# Designing an antibody Fv against a bacterial transposase family protein

Target, a bacterial transposase family protein: MNYEASKQLTDARFKRLVGVQRTTFEEMLAVLKTDYQLKHAKGGRKPKLSLEDLLMATLQYVREYRTYEQIAAD

Starting Fv, numbered sequentially along each chain: VH: QVQLQQWGAGLLKPSETLSLTCAVYGGSLSNYSWSWIRQPPGKGLEWIGEIDTDENSGYNPSLKSRVTISVDTSKNQFSLKLSSVTAADTAVYYCARTPLGGQNYDLINWGQGTLVTVSS VL: DVVMTQSPLSLPVTPGEPASISCRSSQSLLFFNGQTYLDWYLQKPGQSPQLLIYLASKRFSGVPDRFSGSGSGTDFTLKISRVEAEDVGVYYCMQGLEEPDTFGQGTKVEIK

All structures and binding outcomes here are computational estimates, and none has been measured.

## CDR-H2, CDR-H3 and the VL loops

What does VH Gly58Ser do in CDR-H2? Predicted affinity holds steady, and the starting design remains the current lead. Glycine grazes target Ala12 and serine also grazes Thr10, probably too lightly to matter.

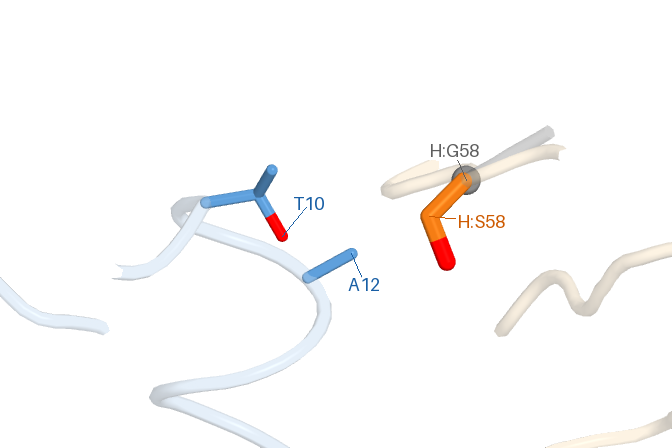
VH Gly58Ser beside target Thr10 and Ala12, with the old side chain gray, the new one orange and target residues blue. In every panel, a dashed line is a polar contact in that particular model; a bond that most other predictions lack is treated as absent in the text.

How does a design with VH Gln103Asp, VL Phe32Asn and VL Gly96Glu fare? Predicted affinity falls sharply, and no reliable pose emerges. In the current lead, VL Phe32 of CDR-L1 nestles against target Tyr3, Phe25 and Met56. A small polar asparagine may suit that greasy patch poorly, though the substitutions cannot be judged separately.

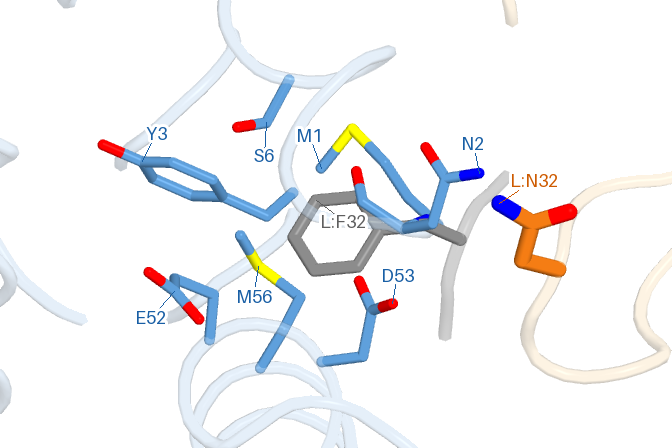
VL Phe32Asn with target Met1, Tyr3 and Met56.

What about VH Ser57Thr, VL Phe31Trp and VL Leu97His? They are predicted to destabilize the complex severely, leaving its arrangement uncertain. VH Ser57 and VL Leu97 only brush the target, whereas VL Phe31 lies against target Met1, Leu9, Leu17 and Val18. Tryptophan might be too bulky there.

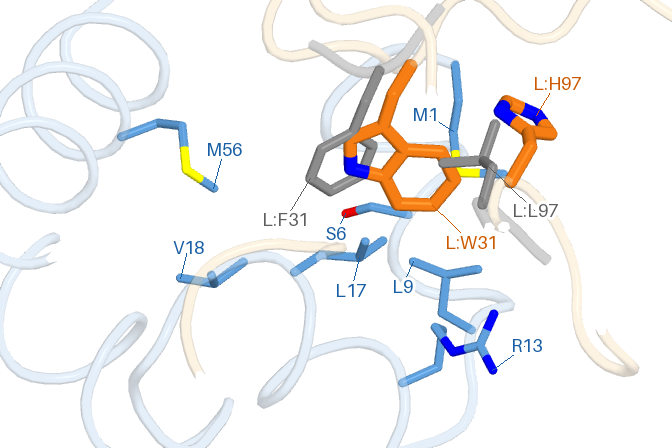
VL Phe31Trp and VL Leu97His overlaid on the earlier pose, near target Met1, Leu9 and Leu17.

What follows from VH Gly102Ala, VL Phe32Tyr and VL Glu98Pro? The modelled interaction gets much weaker, with no dependable pose. Tyrosine brings a hydroxyl to a largely nonpolar site, while alanine and proline restrict the backbone in CDR-H3 and CDR-L3, near target Leu17 and Met1 respectively. Any of these could contribute.

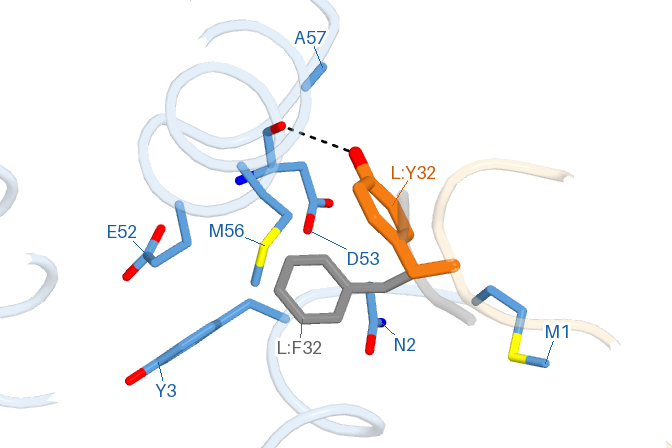
VL Phe32Tyr with target Met1, Tyr3 and Met56.

## The base of CDR-H3

Does VH Arg97Asn make a difference? Predicted affinity barely moves, and the current lead stays. The arginine's salt bridge to target Asp74 disappears with nothing in its place, suggesting that this pairing adds little.

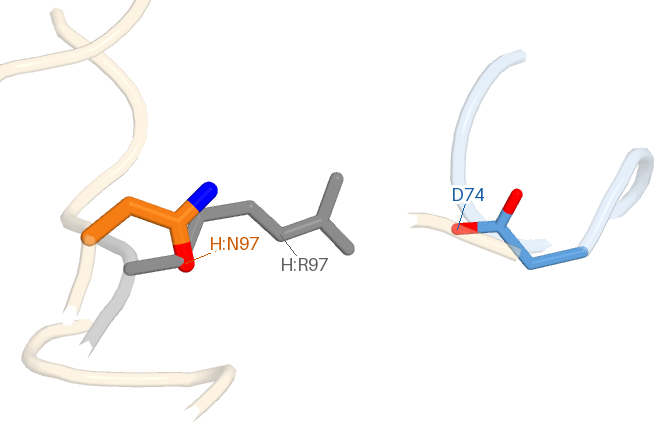
VH Arg97Asn and target Asp74.

And VH Ile108Val? It is expected to enhance affinity, and this design becomes the current lead. Neither side chain keeps steady contact with the target. Elsewhere, VH Gln103 reaches target Gln60, VL Leu97 meets Met1, and VL Glu98 gains a backbone hydrogen bond to Arg13. The smaller valine may let the loops settle differently.

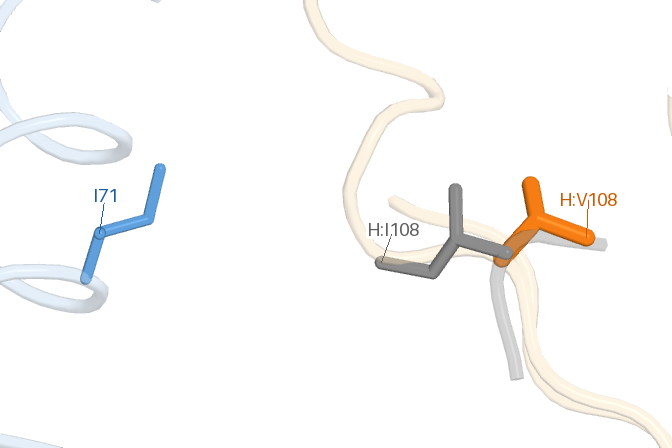
VH Ile108Val and target Ile71.

## CDR-H1, CDR-H3 and CDR-L3

What happens with VH Ser33Phe, VH Leu100Ile and VL Glu99Asp? Predicted affinity rises, and all three carry forward. In CDR-H1, serine touches only target Arg16, while phenylalanine also covers Ala12 and Lys15, plausibly because a ring can rest on the hydrocarbon stems of basic residues. VH Ile100 trades contact with target Arg16 for Gly19. VL Asp99 keeps the hydrogen bond to target Thr10 and adds contact with Arg13. No one substitution can be given the credit.

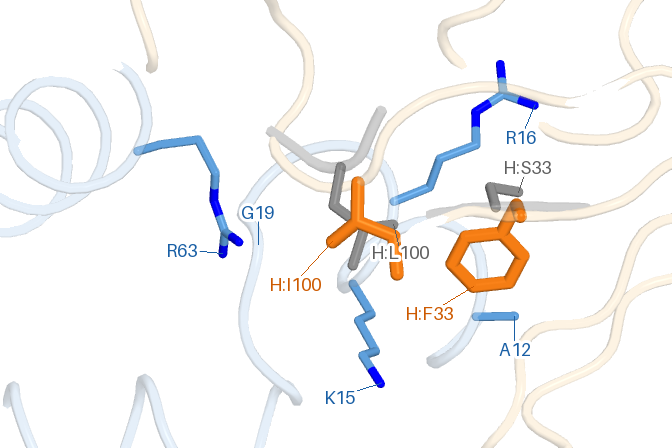
VH Leu100Ile and VH Ser33Phe with target Ala12, Lys15, Arg16 and Gly19.

How do VH Gly102Ile, VH Gln103Asp and VL Glu98Gln play out? They are predicted to stabilize the complex, giving a new current lead. VH Ile102 gives up glycine's backbone hydrogen bonds to target Arg16 and Leu17 and leans on Arg63. VH Asp103 swaps a hydrogen bond to target Gln60 for a salt bridge with that same Arg63, so packing and charge may cooperate. VL Gln98 retains its contacts with target Met1 and Arg13 but leaves Leu9. Meanwhile, VL Phe32 shifts from target Met56 to Leu55 and Leu59.

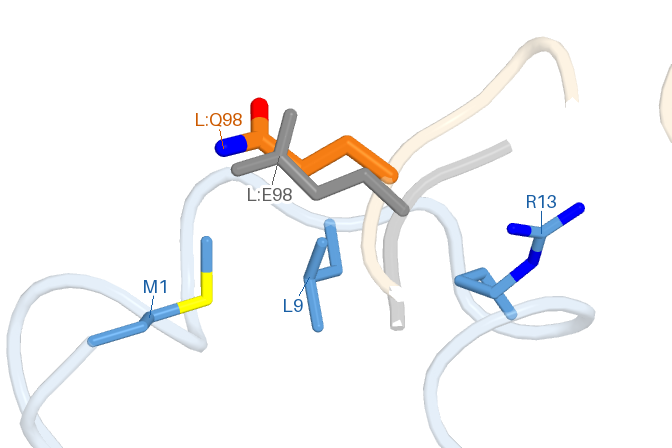
VL Glu98Gln with target Met1, Leu9 and Arg13.

## Around VL Phe32

What comes of VH Phe33Tyr, VL Phe32Met and VL Gln98Ile? Predicted affinity falls steeply, and the binder finds no convincing placement. Methionine replaces the rigid ring lying among target Tyr3, Phe25, Leu55 and Leu59, and may fill that space less well. The added hydroxyl near target Lys15 and the branched isoleucine near Met1 are also possible causes.

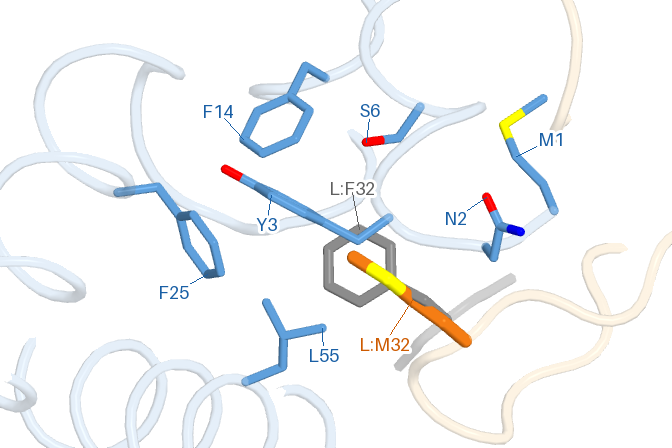
VL Phe32Met overlaid on the earlier pose, near target Tyr3, Phe25 and Leu55.

What does VL Phe32Trp do alone? It is expected to reduce affinity, so phenylalanine stays. Tryptophan keeps the backbone hydrogen bond to target Met1 and gains a hydrogen bond to Asp53, but leaves Ser6, Leu55 and Leu59 for Glu52 and Met56. The larger ring seems to fit less deeply against the leucines, and VH Ile102 also loses touch with target Arg63.

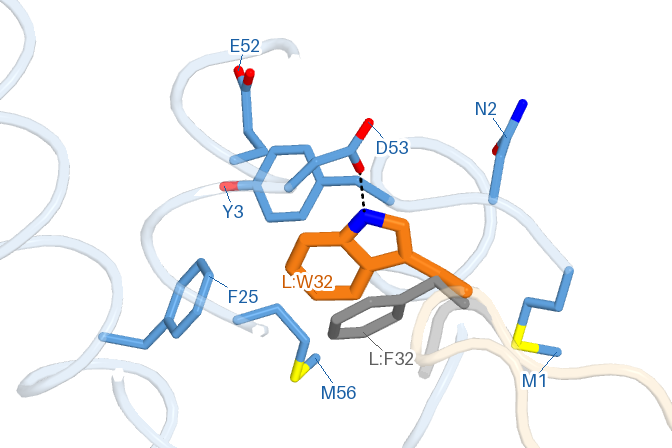
VL Phe32Trp with target Tyr3, Phe25, Asp53 and Met56.

## The charged contacts

What is the effect of VH Glu50Phe, VH Asp54Asn and VL Asp101Tyr? The modelled interaction gets far weaker, and no trustworthy pose remains. In the current lead, VH Glu50 of CDR-H2 and VL Asp101 of CDR-L3 form salt bridges with target Arg13 and Arg16, and VH Asp54 pairs with Lys15. Removing these acids probably leaves the basic cluster poorly compensated.

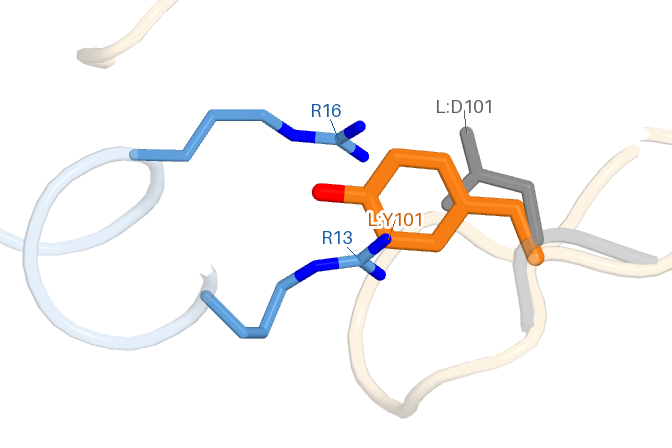
VL Asp101Tyr overlaid on the earlier pose, beside target Arg13 and Arg16.

How about VH Asn56His, VH Asp103Arg and VL Asp101Ser? Together they are expected to reduce affinity greatly. VH His56 extends from target Ala12 to Lys15 and Gln21, and VH Arg103 pairs with target Glu64 instead of Arg63. VL Ser101 offers only a hydrogen bond to target Arg13, where aspartate bridges both Arg13 and Arg16. The new contacts apparently cannot make up for the lost ones.

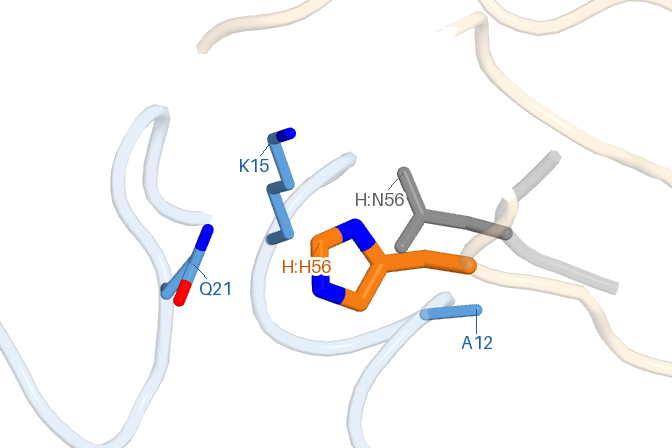
VH Asn56His with target Ala12, Lys15 and Gln21.

## The CDR-H3 tip and the VL loops

Where do VH Gly101Asn, VL Gly96Asp and VL Leu97Thr take the design? Predicted affinity falls a long way, and the pose becomes uncertain. In the current lead, VH Gly101 and VL Gly96 hydrogen-bond through their backbones to target Arg16 and Arg13 respectively, and VL Leu97 touches Met1. Side chains on the glycines might crowd those close approaches.

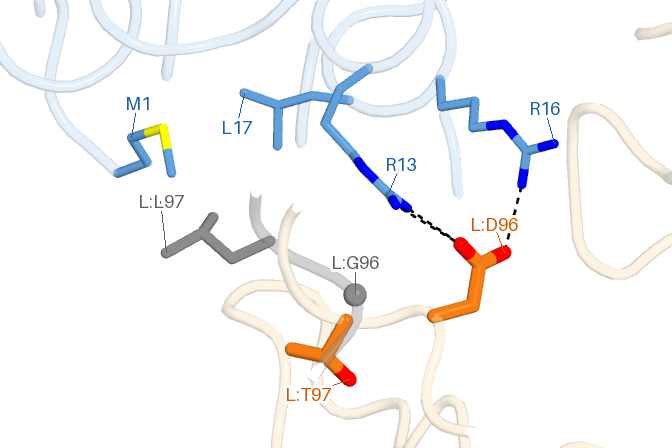
VL Gly96Asp and VL Leu97Thr with target Met1, Arg13, Arg16 and Leu17.

What do VH Ile100Trp, VH Gly101Tyr and VH Ile102Trp bring? They are predicted to destabilize the complex. VH Trp102 spreads across target Val18, Met56, Leu59 and Arg63, but VH Trp100 loses isoleucine's packing against Lys15 and Gly19. VH Tyr101 touches target Leu17 while forfeiting the backbone bond to Arg16. The added bulk appears to displace the loop.

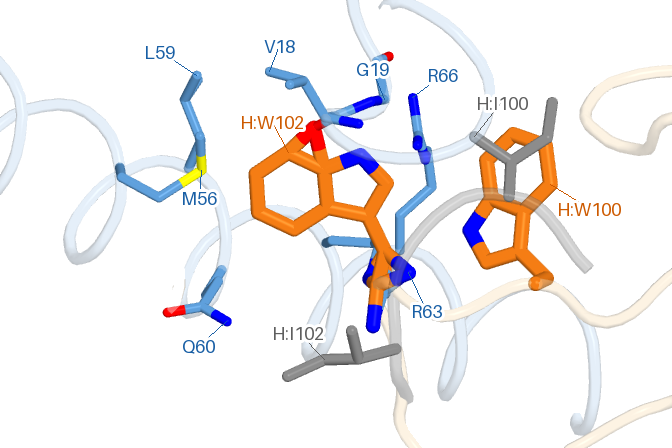
VH Ile102Trp and VH Ile100Trp, with the old binder overlaid on the new pose, near target Val18, Leu59, Arg63 and Arg66.

What results from VH Asp54Glu, VL Phe32Leu and VL Leu97Ala? The modelled interaction gets much weaker, with no credible pose. Glutamate lengthens the acid facing target Lys15, leucine removes the ring beside Tyr3 and Phe25, and alanine shortens the side chain at Met1. Keeping charge and hydrophobicity seems insufficient when shapes change.

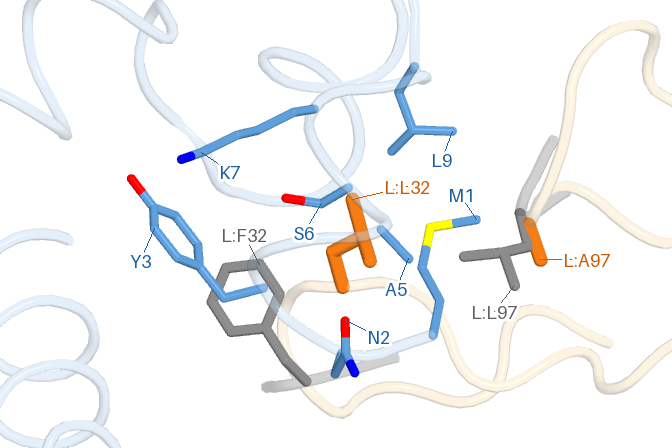
VL Phe32Leu and VL Leu97Ala overlaid on the earlier pose, near target Met1, Tyr3, Ser6 and Leu9.

And VL Leu97Thr by itself? Predicted affinity is essentially unchanged, and leucine is retained. Threonine only skims target Met1, and VL Asp99 loses its polar contacts with target Thr10 and Arg13. This tolerance suggests that the earlier decline involving VL Leu97Thr stems from the glycine substitutions or from the combination.

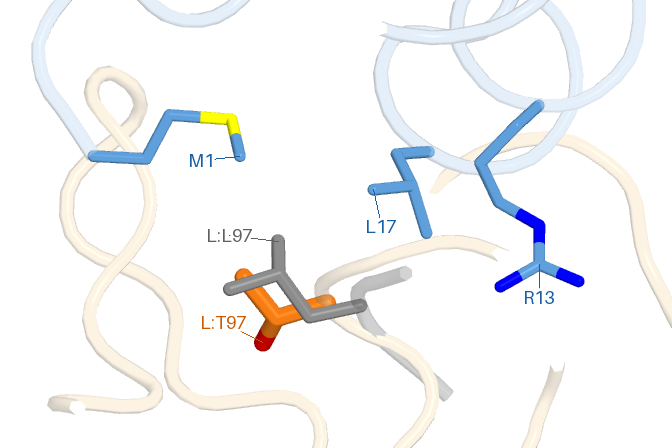
VL Leu97Thr with target Met1, Arg13 and Leu17.

## The whole interface

The best design overall carries VH Ser33Phe, Leu100Ile, Gly102Ile, Gln103Asp and Ile108Val, with VL Glu98Gln and Glu99Asp. Its modelled interface is confident, and its predicted affinity is far above that of the starting design.

Its sequences are: VH: QVQLQQWGAGLLKPSETLSLTCAVYGGSLSNYFWSWIRQPPGKGLEWIGEIDTDENSGYNPSLKSRVTISVDTSKNQFSLKLSSVTAADTAVYYCARTPIGIDNYDLVNWGQGTLVTVSS VL: DVVMTQSPLSLPVTPGEPASISCRSSQSLLFFNGQTYLDWYLQKPGQSPQLLIYLASKRFSGVPDRFSGSGSGTDFTLKISRVEAEDVGVYYCMQGLQDPDTFGQGTKVEIK

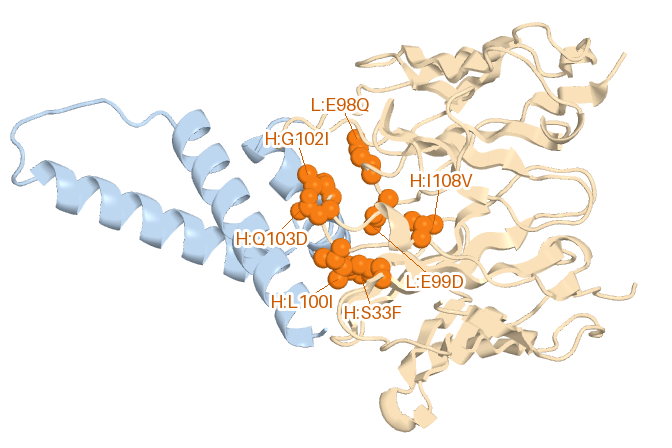
The final complex, with the target pale blue, the binder pale orange and side chains that differ from the start as orange spheres.

The predictions favor acids facing the target's basic residues: VH Glu50 and VL Asp101 at Arg13 and Arg16, VH Asp52 and Asp54 at Lys15, and VH Asp103 at Arg63. They also favor hydrophobic packing alongside those charges, from VH Phe33, Ile100 and Ile102.

The target's nonpolar surface appears to suit phenylalanines, with VL Phe31 at Leu9, Leu17 and Val18, and VL Phe32 at Tyr3, Phe25, Leu55 and Leu59. Every design replacing VL Phe32 has lower predicted affinity, though only tryptophan is tested alone. VH positions 58 and 97 and VL position 97 tolerate the single substitutions tried.

On evidence mostly from combined substitutions, the predictions argue against removing the acids, enlarging the phenylalanines, loading the CDR-H3 tip with aromatics, or adding side chains at VH Gly101 and VL Gly96.